Substitutions in a nanobody directed at a SAM hydroxide adenosyltransferase

The target is SAM hydroxide adenosyltransferase from unclassified Mesotoga, possibly a single domain of it: MLAGIVGAVARIDKYGNVHTNIPMEAVVYAAIEAGDLVYVTMGTTTIMVPFVTTYGDVDRGQPLARYSDAHVLLAINYGNFAKTYGLEVGSPVYMGLVEKGAYKDELEIRHLVRRRKGRLRER

The starting nanobody, numbered sequentially along its chain, is: EVQLVESGGGLVQAGGSLRLSCVASGITLSDLGNAWYRQPPGNERDWVATIIDEILYYADSVKGRFTVSRDNAKNTLYLQMNSLEPEDTATYYCWDAYSNIWGQGTLVTVSS

This is the structural model for those sequences.
Amino acid sequence: MLAGIVGAVARIDKYGNVHTNIPMEAVVYAAIEAGDLVYVTMGTTTIMVPFVTTYGDVDRGQPLARYSDAHVLLAINYGNFAKTYGLEVGSPVYMGLVEKGAYKDELEIRHLVRRRKGRLRER
Amino acid sequence: EVQLVESGGGLVQAGGSLRLSCVASGITLSDLGNAWYRQPPGNERDWVATIIDEILYYADSVKGRFTVSRDNAKNTLYLQMNSLEPEDTATYYCWDAYSNIWGQGTLVTVSS
């Protein structure tokens, strides 16, 4: 049950974020959680990104995966994911687990620091 | 061992048609994602068409001219290419999401 998940680009927003049709249920079934490291394959390009909760959970210029509207969203914090990776609506996206909890401590620290400053810092 | 083998490429005049086939072995194609990509001479591999769970997606450059389909009984992915243009000249590759592998490619040359 840890096979990769296939989906497609459903929409590209004005910031270049990629809204996929990969539903939350598929991600849960694949045992992927916030704090995990995942691979994302787009044609001949494969990248590894953390699965996180907000854009600010990674440094500027870094790619990430998160939920938006109960589906997987792919983004670059302060960047254009779709343009960077040459995606258009309908392009296939393949995602799967690389390492459980690889980013879990970092994510928790970033969350705690953000709460102490009184609000989330999002793009 | 999983293998994808494309066939059906060749030389065709502009305005013509070709049908590409991609036969899978070592796996059974299903409602999992499959796609066609193409690599024009001297260029990067571009996405062409995708079939996932019987939903079809096409790159803007091929919409209305190409049709992707899958015959599960024959374990084969197809790409029907109509109204071919010289810009369609490329090596065409099939891709399977389950195995994350590519075929070896089949060359399509469209002459004007």
């Amino acid at each position: 049950m840890l096979a990769g998940i296939v989906g497609a680009v459903a929409r590209i927003d004005k910031y270049g974020n990629v809204h996929t049709n990969i539903p939350m249920e598929a991600v849960v079934y694949a045992a992927i959680e916030a704090g995990d490291l995942v691979y994302v394959t787009m044609g001949t390009t494969t990248i590894m990104v953390p699965f996180v909760t907000t854009y600010g959970d990674v440094d500027r210029g870094q790619p990430l995966a998160r939920y938006s509207d109960a589906h997987v969203l792919l983004a670059i914090n302060y960047g254009n994911f779709a343009k960077t990776y040459g995606l258009e609506v309908g392009s296939p996206v393949y995602m799967g687990l690389v390492e459980k909890g690889a980013y879990k401590d970092e994510l928790e620290i970033r969350h705690l620091v953000r709460r102490r400053k009184g609000r989330l810092r999002e793009r | 061992e999983v293998q994808l083998v494309e066939s059906g490429g060749g030389l065709v005049q502009a305005g013509g048609s070709l049908r590409l086939s991609c036969v899978a072995s070592g796996i059974t194609l299903s409602d999992l994602g499959n796609a066609w990509y193409r690599q024009p001479p001297g260029n990067e591999r571009d996405w062409v068409a995708t079939i996932i769970d019987e939903i079809l997606y096409y790159a803007d450059s091929v919409k209305g001219r190409f049709t992707v389909s899958r015959d599960n009984a024959k374990n084969t992915l197809y790409l029907q290419m109509n109204s071919l243009e010289p810009e369609d000249t490329a090596t065409y590759y099939c891709w399977d999401a389950y195995s994350n592998i590519w075929g070896q490619g089949t060359l399509v040359t469209v002459s004007s």

Nothing here comes from a measurement; every structure and every effect on binding is a computed prediction.

1. We begin with Tyr57Phe, in the binder's CDR2. The tyrosine rests against the target's Ala8 and Gly90 and forms a hydrogen bond with its Asn21. Computationally, the mutant binds far less favorably than the starting design, which remains the current lead. No reliable bound arrangement emerges. Only the hydroxyl is removed, so its polarity or the extra reach it gives the ring probably matters.

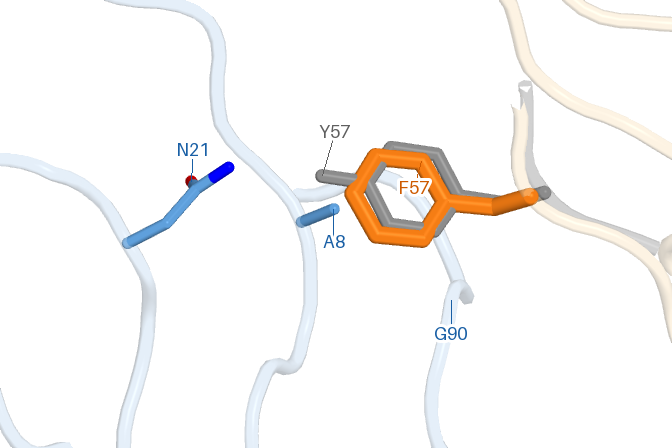
Tyr57Phe beside target Ala8, Asn21 and Gly90, with the old side chain in gray, the new one in orange and target residues in blue. Throughout, dashed lines are the polar contacts of just the one model drawn; the text counts only contacts that most of the models share.

2. Next door is Tyr58Ser, where the binder's tyrosine only grazes Val89 in a target loop. Predicted affinity is roughly maintained, and the current lead stays. Serine makes the same marginal contact, which suggests that this ring contributes little to the interface.

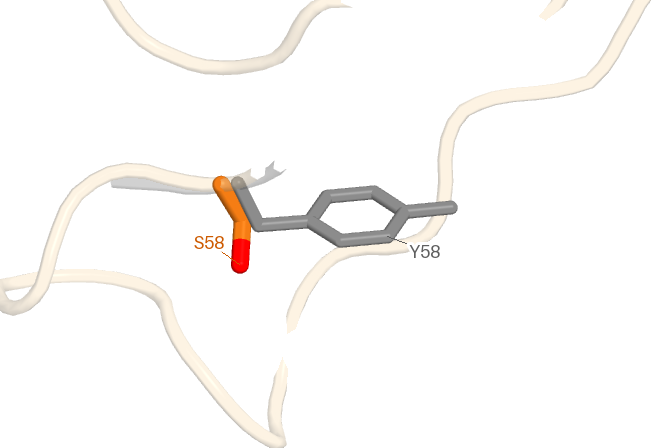
Tyr58Ser, with no target residue near enough to be drawn.

3. Asn100Tyr takes us to the binder's CDR3, where the asparagine lies against Tyr94 on a target strand. This mutant should bind much less avidly than the current lead, and it cannot be placed on the target with confidence. Two tyrosines can stack in principle, but this spot may not suit a large ring in place of a small polar amide.

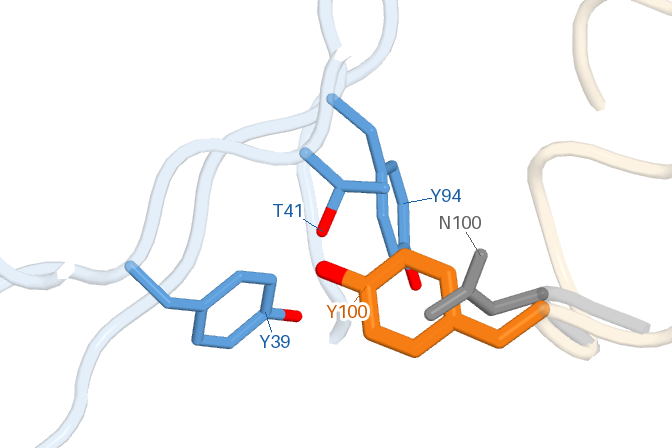
Asn100Tyr laid onto the earlier design's pose, near target Tyr39, Thr41 and Tyr94.

4. Ile52Val shortens a CDR2 side chain that sits on the target's Val6 and Gly7. With this substitution, predicted binding weakens sharply, and the bound position becomes uncertain. Glycine has no side chain, so a partner must reach in toward the strand to cover it. Valine, one carbon smaller than isoleucine, may fall short.

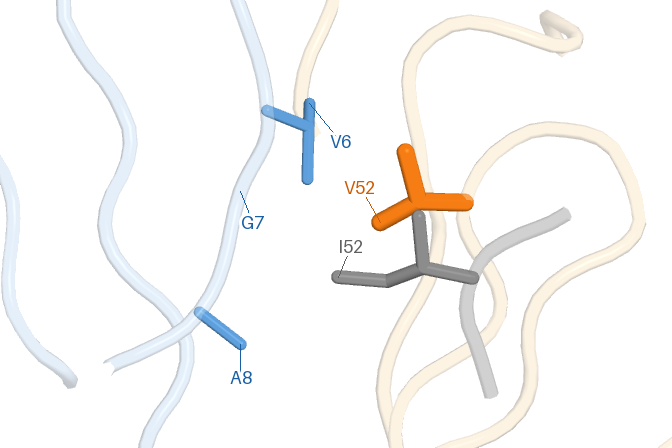
Ile52Val next to target Val6, Gly7 and Ala8.

5. Asn100Leu replaces the binder's amide beside target Tyr94 with a hydrocarbon of similar size. In the calculation, the mutant compares very poorly with the current lead and finds no dependable pose. Bulk is an unlikely explanation here, so asparagine's polarity, or its influence on the shape of the loop, may be what counts.

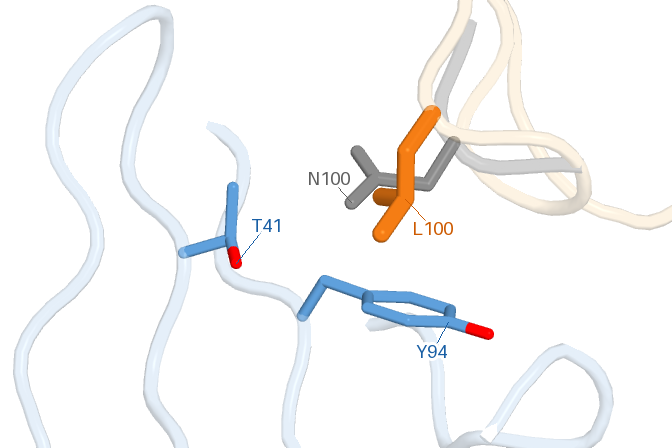
Asn100Leu with target Thr41 and Tyr94.

6. Now consider Trp95Leu in CDR3, where the binder's indole contacts the target's Tyr94. Expected affinity is much worse, with no well-defined complex. Leucine keeps the hydrophobic character but gives up a broad, flat face, which is plausibly needed to cover this stretch of strand.

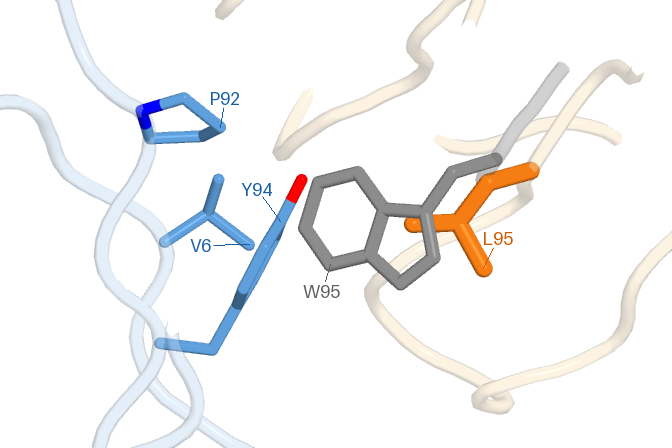
Trp95Leu alongside target Val6, Pro92 and Tyr94.

7. Asn100Val puts a compact, branched side chain where the binder's asparagine meets target Tyr94. The mutant should hold the target far less well than the current lead, and its placement is again unreliable. Tyrosine, leucine and valine differ in size but all lack the amide, which points to a need for that group or for the backbone shapes asparagine allows.

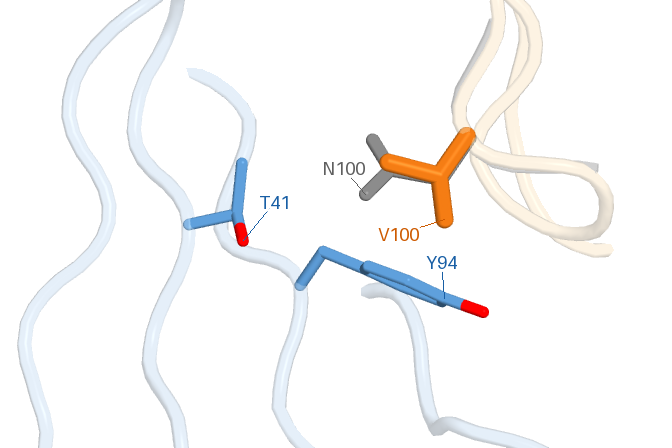
Asn100Val superimposed on the earlier design's pose, near target Thr41 and Tyr94.

8. Thr50Asn alters a CDR2 residue that just brushes the target's Gly90 and Pro92. With asparagine here, modelled binding falls steeply, and no trustworthy pose remains. Such light contacts do not explain so large an effect. Perhaps threonine, which suits strands well, supports the binder's own structure, or the longer amide fits badly between the proteins.

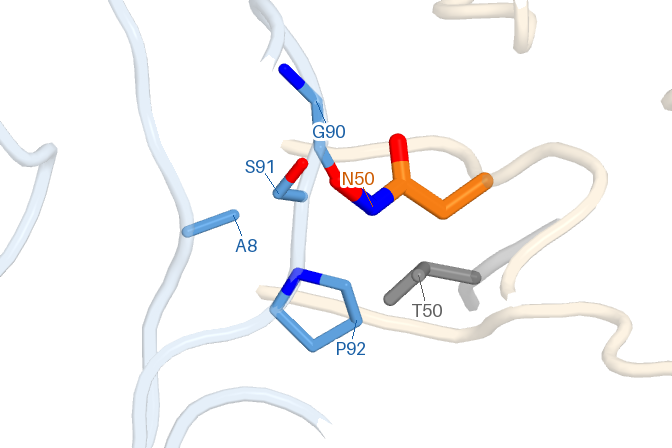
Thr50Asn facing target Ala8, Gly90, Ser91 and Pro92.

9. Ala97Val enlarges a CDR3 residue that touches the target's Val6 and makes a backbone hydrogen bond to its Tyr94. Computationally, this binder compares very favorably with the starting design, and it becomes the current lead. Val97 lies against Val6, Pro92 and Tyr94, though without the backbone bond. Elsewhere in the binder, Trp95 gains contact with target Thr41 and Gly43, and Tyr98 with target Val6, while Tyr37 loses its hydrogen bond to the backbone of target Gly43. The likely reading is that the larger side chain fills a hydrophobic patch and reseats the loop, more than paying for the lost bonds.

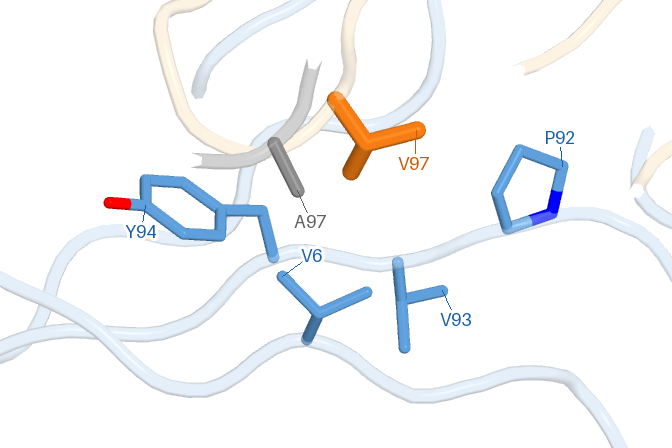
Ala97Val among target Val6, Pro92, Val93 and Tyr94.

10. With Val97 carried forward, we try Tyr57His, at the binder residue that touches target Ala8 and Gly90 and hydrogen bonds to Asn21. Predicted affinity drops far below that of the current lead, and the complex is poorly determined. Histidine is aromatic and can form hydrogen bonds, but its smaller ring probably cannot span the same surface.

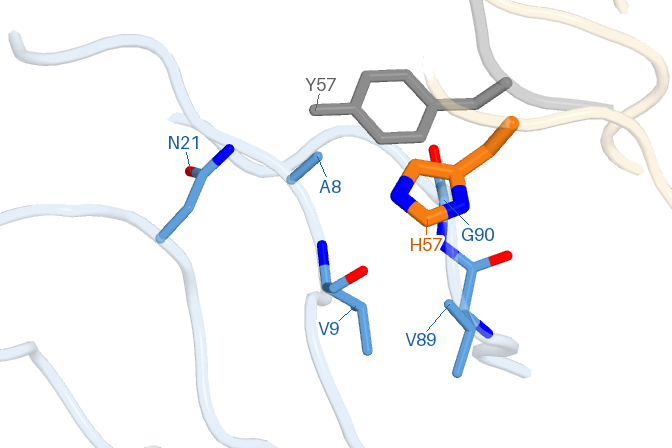
Tyr57His overlaid on the earlier design's pose, with target Ala8, Val9, Asn21, Val89 and Gly90.

11. Tyr98Asn changes a CDR3 residue that leans on the target's Val6 and Tyr94, with a backbone hydrogen bond to the latter. This mutant should bind far more weakly than the current lead, and no convincing pose is found. Asparagine could in principle keep the backbone bond, so the loss more likely reflects a polar side chain on a hydrophobic surface, or a change in loop shape.

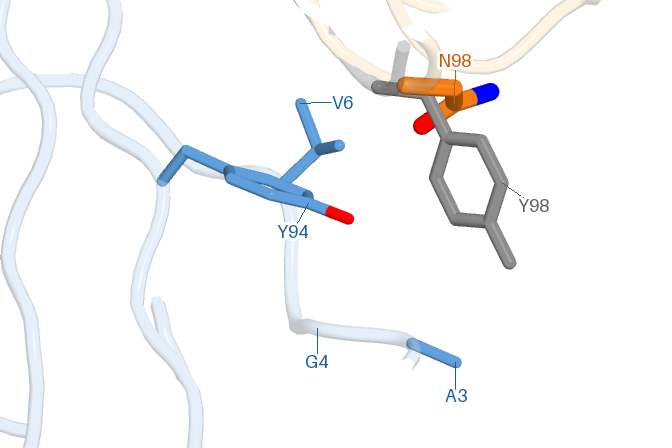
Tyr98Asn placed on the earlier design's pose, near target Ala3, Gly4, Val6 and Tyr94.

12. Gly33Ser adds a small side chain in the binder's CDR1, where glycine makes only glancing contact with target Val6. With serine, expected binding weakens greatly, and the docking is uncertain. That faint contact says little about the cause. There may be no room for a side chain, or the backbone may need glycine's freedom.

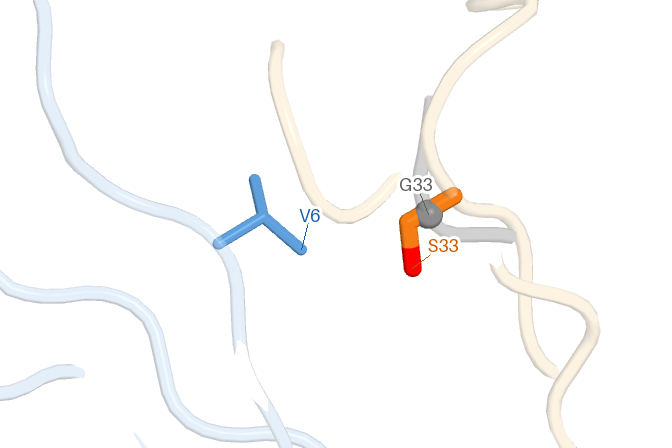
Gly33Ser close to target Val6.

13. Ile52Met swaps the binder's branched side chain over target Val6 and Gly7 for a longer, flexible one. The computed binding is much poorer than the current lead's, with no settled pose. Taken with the valine result, this suggests that hydrophobicity alone is not enough and that the site selects isoleucine's particular length and shape.

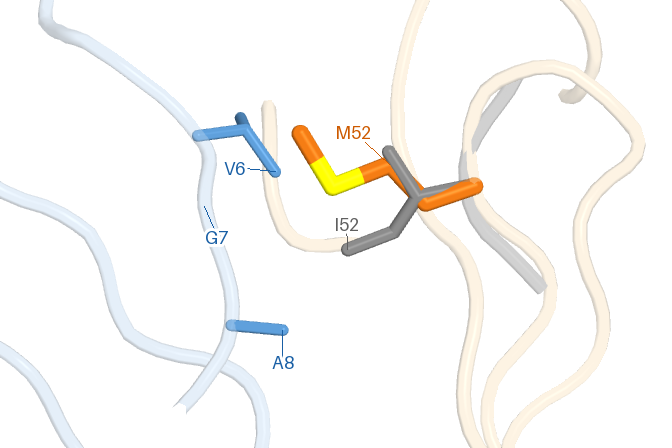
Ile52Met laid over the earlier design's pose, beside target Val6, Gly7 and Ala8.

14. Val97Leu lengthens the binder side chain that contacts target Val6, Pro92 and Tyr94. Modelled affinity is about unchanged, so the current lead keeps its valine. Leucine retains Val6 and Pro92 but loses Tyr94. The binder's Tyr37 regains its hydrogen bond to the target's Gly43 backbone, and its Tyr98 shifts from target Val6 to Ala3. These exchanges appear to cancel, and the patch seems to accept either branched hydrocarbon.

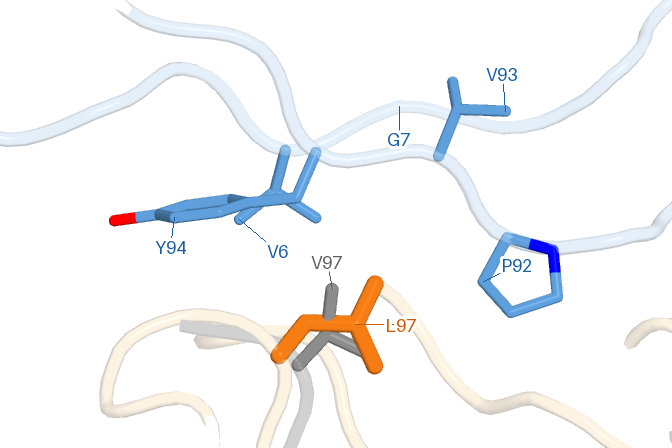
Val97Leu surrounded by target Val6, Gly7, Pro92, Val93 and Tyr94.

15. Gly33Tyr introduces an aromatic ring where the binder's glycine scarcely reaches target Val6. The mutant should bind much less tightly than the current lead, and it has no credible bound position. As with serine, crowding or a disturbed backbone could be responsible.

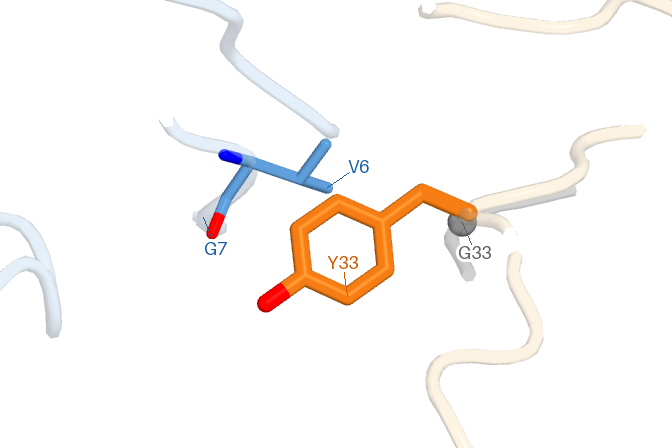
Gly33Tyr modelled onto the earlier design's pose, near target Val6 and Gly7.

16. Tyr98Pro replaces the CDR3 tyrosine that touches target Val6 and Tyr94 and bonds to Tyr94 through its backbone. With proline, predicted binding improves greatly, and this mutant becomes the current lead. Pro98 touches the same residues and keeps the hydrogen bond, presumably through its carbonyl, since proline has no backbone NH. The contacts therefore do not explain the gain. Proline may stiffen the loop in a shape suited to binding while offering a nonpolar surface, neither of which asparagine would do.

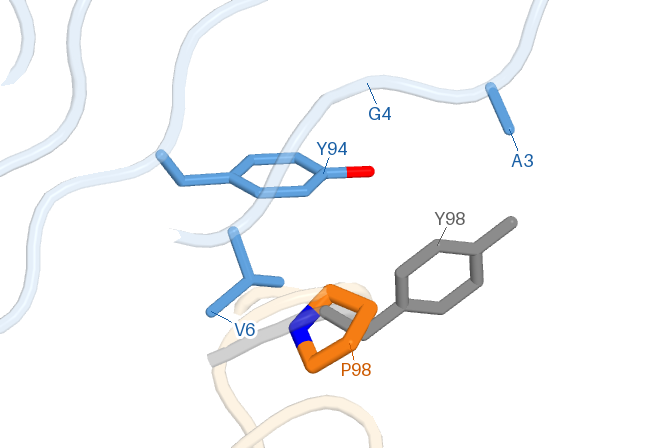
Tyr98Pro with target Ala3, Gly4, Val6 and Tyr94.

17. On the design carrying Ala97Val + Tyr98Pro, Tyr57Val removes the binder's ring from target Ala8 and Gly90, along with the hydroxyl that meets Asn21. Computationally, it binds far less favorably than the current lead and cannot be positioned reliably. Valine is probably too short to cover these small target residues, and it has no polar group.

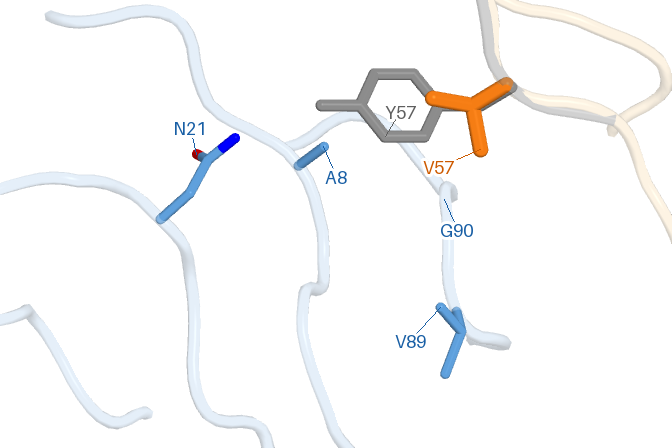
Tyr57Val set on the earlier design's pose, near target Ala8, Asn21, Val89 and Gly90.

18. Tyr57Trp offers a larger ring system at that same binder position, facing target Ala8, Gly90 and Asn21. Expected affinity is essentially maintained, and the current lead keeps its tyrosine. Tryptophan covers Ala8 and Gly90 without a hydrogen bond to Asn21, so that bond is dispensable, at least in this background. Its broader face may compensate, which phenylalanine, histidine and valine apparently cannot do.

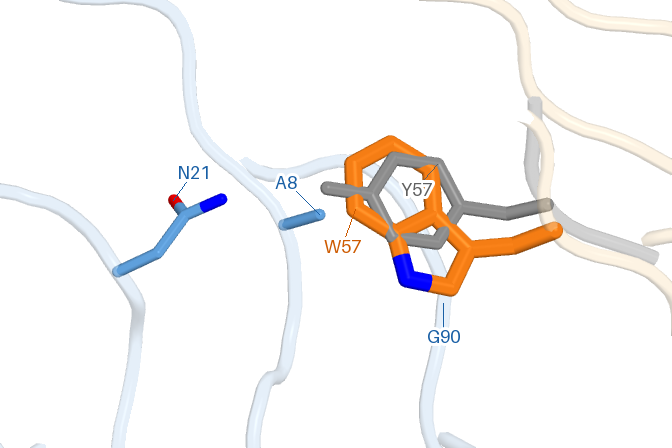
Tyr57Trp beside target Ala8, Asn21 and Gly90.

19. Gly33Phe places a purely hydrophobic ring at the CDR1 glycine that skims target Val6. This mutant should bind far less avidly than the current lead, and no secure pose is obtained. Small and large, polar and nonpolar replacements all fare badly here, suggesting that the absence of a side chain is what matters.

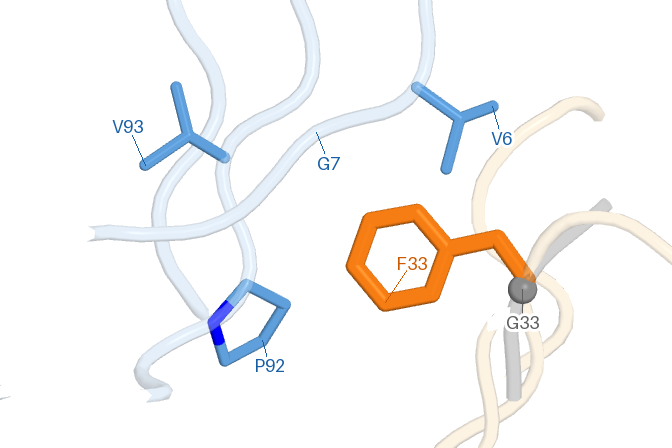
Gly33Phe near target Val6, Gly7, Pro92 and Val93.

The best design overall is Ala97Val + Tyr98Pro, which has a confidently modelled interface and is predicted to bind far better than the starting nanobody: EVQLVESGGGLVQAGGSLRLSCVASGITLSDLGNAWYRQPPGNERDWVATIIDEILYYADSVKGRFTVSRDNAKNTLYLQMNSLEPEDTATYYCWDVPSNIWGQGTLVTVSS

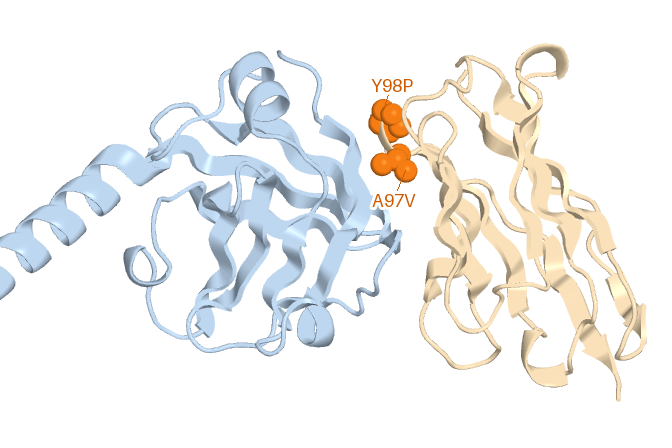
The whole final complex, with the target in pale blue, the binder in pale orange and the side chains that differ from the start as orange spheres.

So what does this target want? The predictions favor close, mostly nonpolar coverage of its strands around Val6, Pro92 and Tyr94. In the binder's CDR3, that means valine or leucine at 97 and proline at 98, which also makes a backbone hydrogen bond to target Tyr94. They favor keeping Trp95, which now lies against target Thr41, Gly43 and Pro92.

In CDR2, the predictions favor isoleucine at 52, over target Val6 and Gly7, and tyrosine or tryptophan at 57, over Ala8 and Gly90. They also favor the binder's Thr50, which in the final model hydrogen bonds to the target's Gly90 backbone. Binder position 58 tolerates serine.

The framework supplies the rest of the modelled interface, though no substitution tests it. The binder's Trp47 covers the target from Glu88 to Pro92, and its Tyr37, Arg45 and Trp102 gather around the target's Gly43 and Thr44 loop. Binder Asp60 makes a backbone hydrogen bond with target Glu88, despite their nearby negative charges.

The predictions argue against smaller side chains at binder positions 57 and 95, valine or methionine at 52, and asparagine at 50 or 98. They also favor leaving Gly33 and Asn100 alone. Neither is a prominent contact in the final complex, yet every replacement tried at either is predicted to cost a great deal of affinity.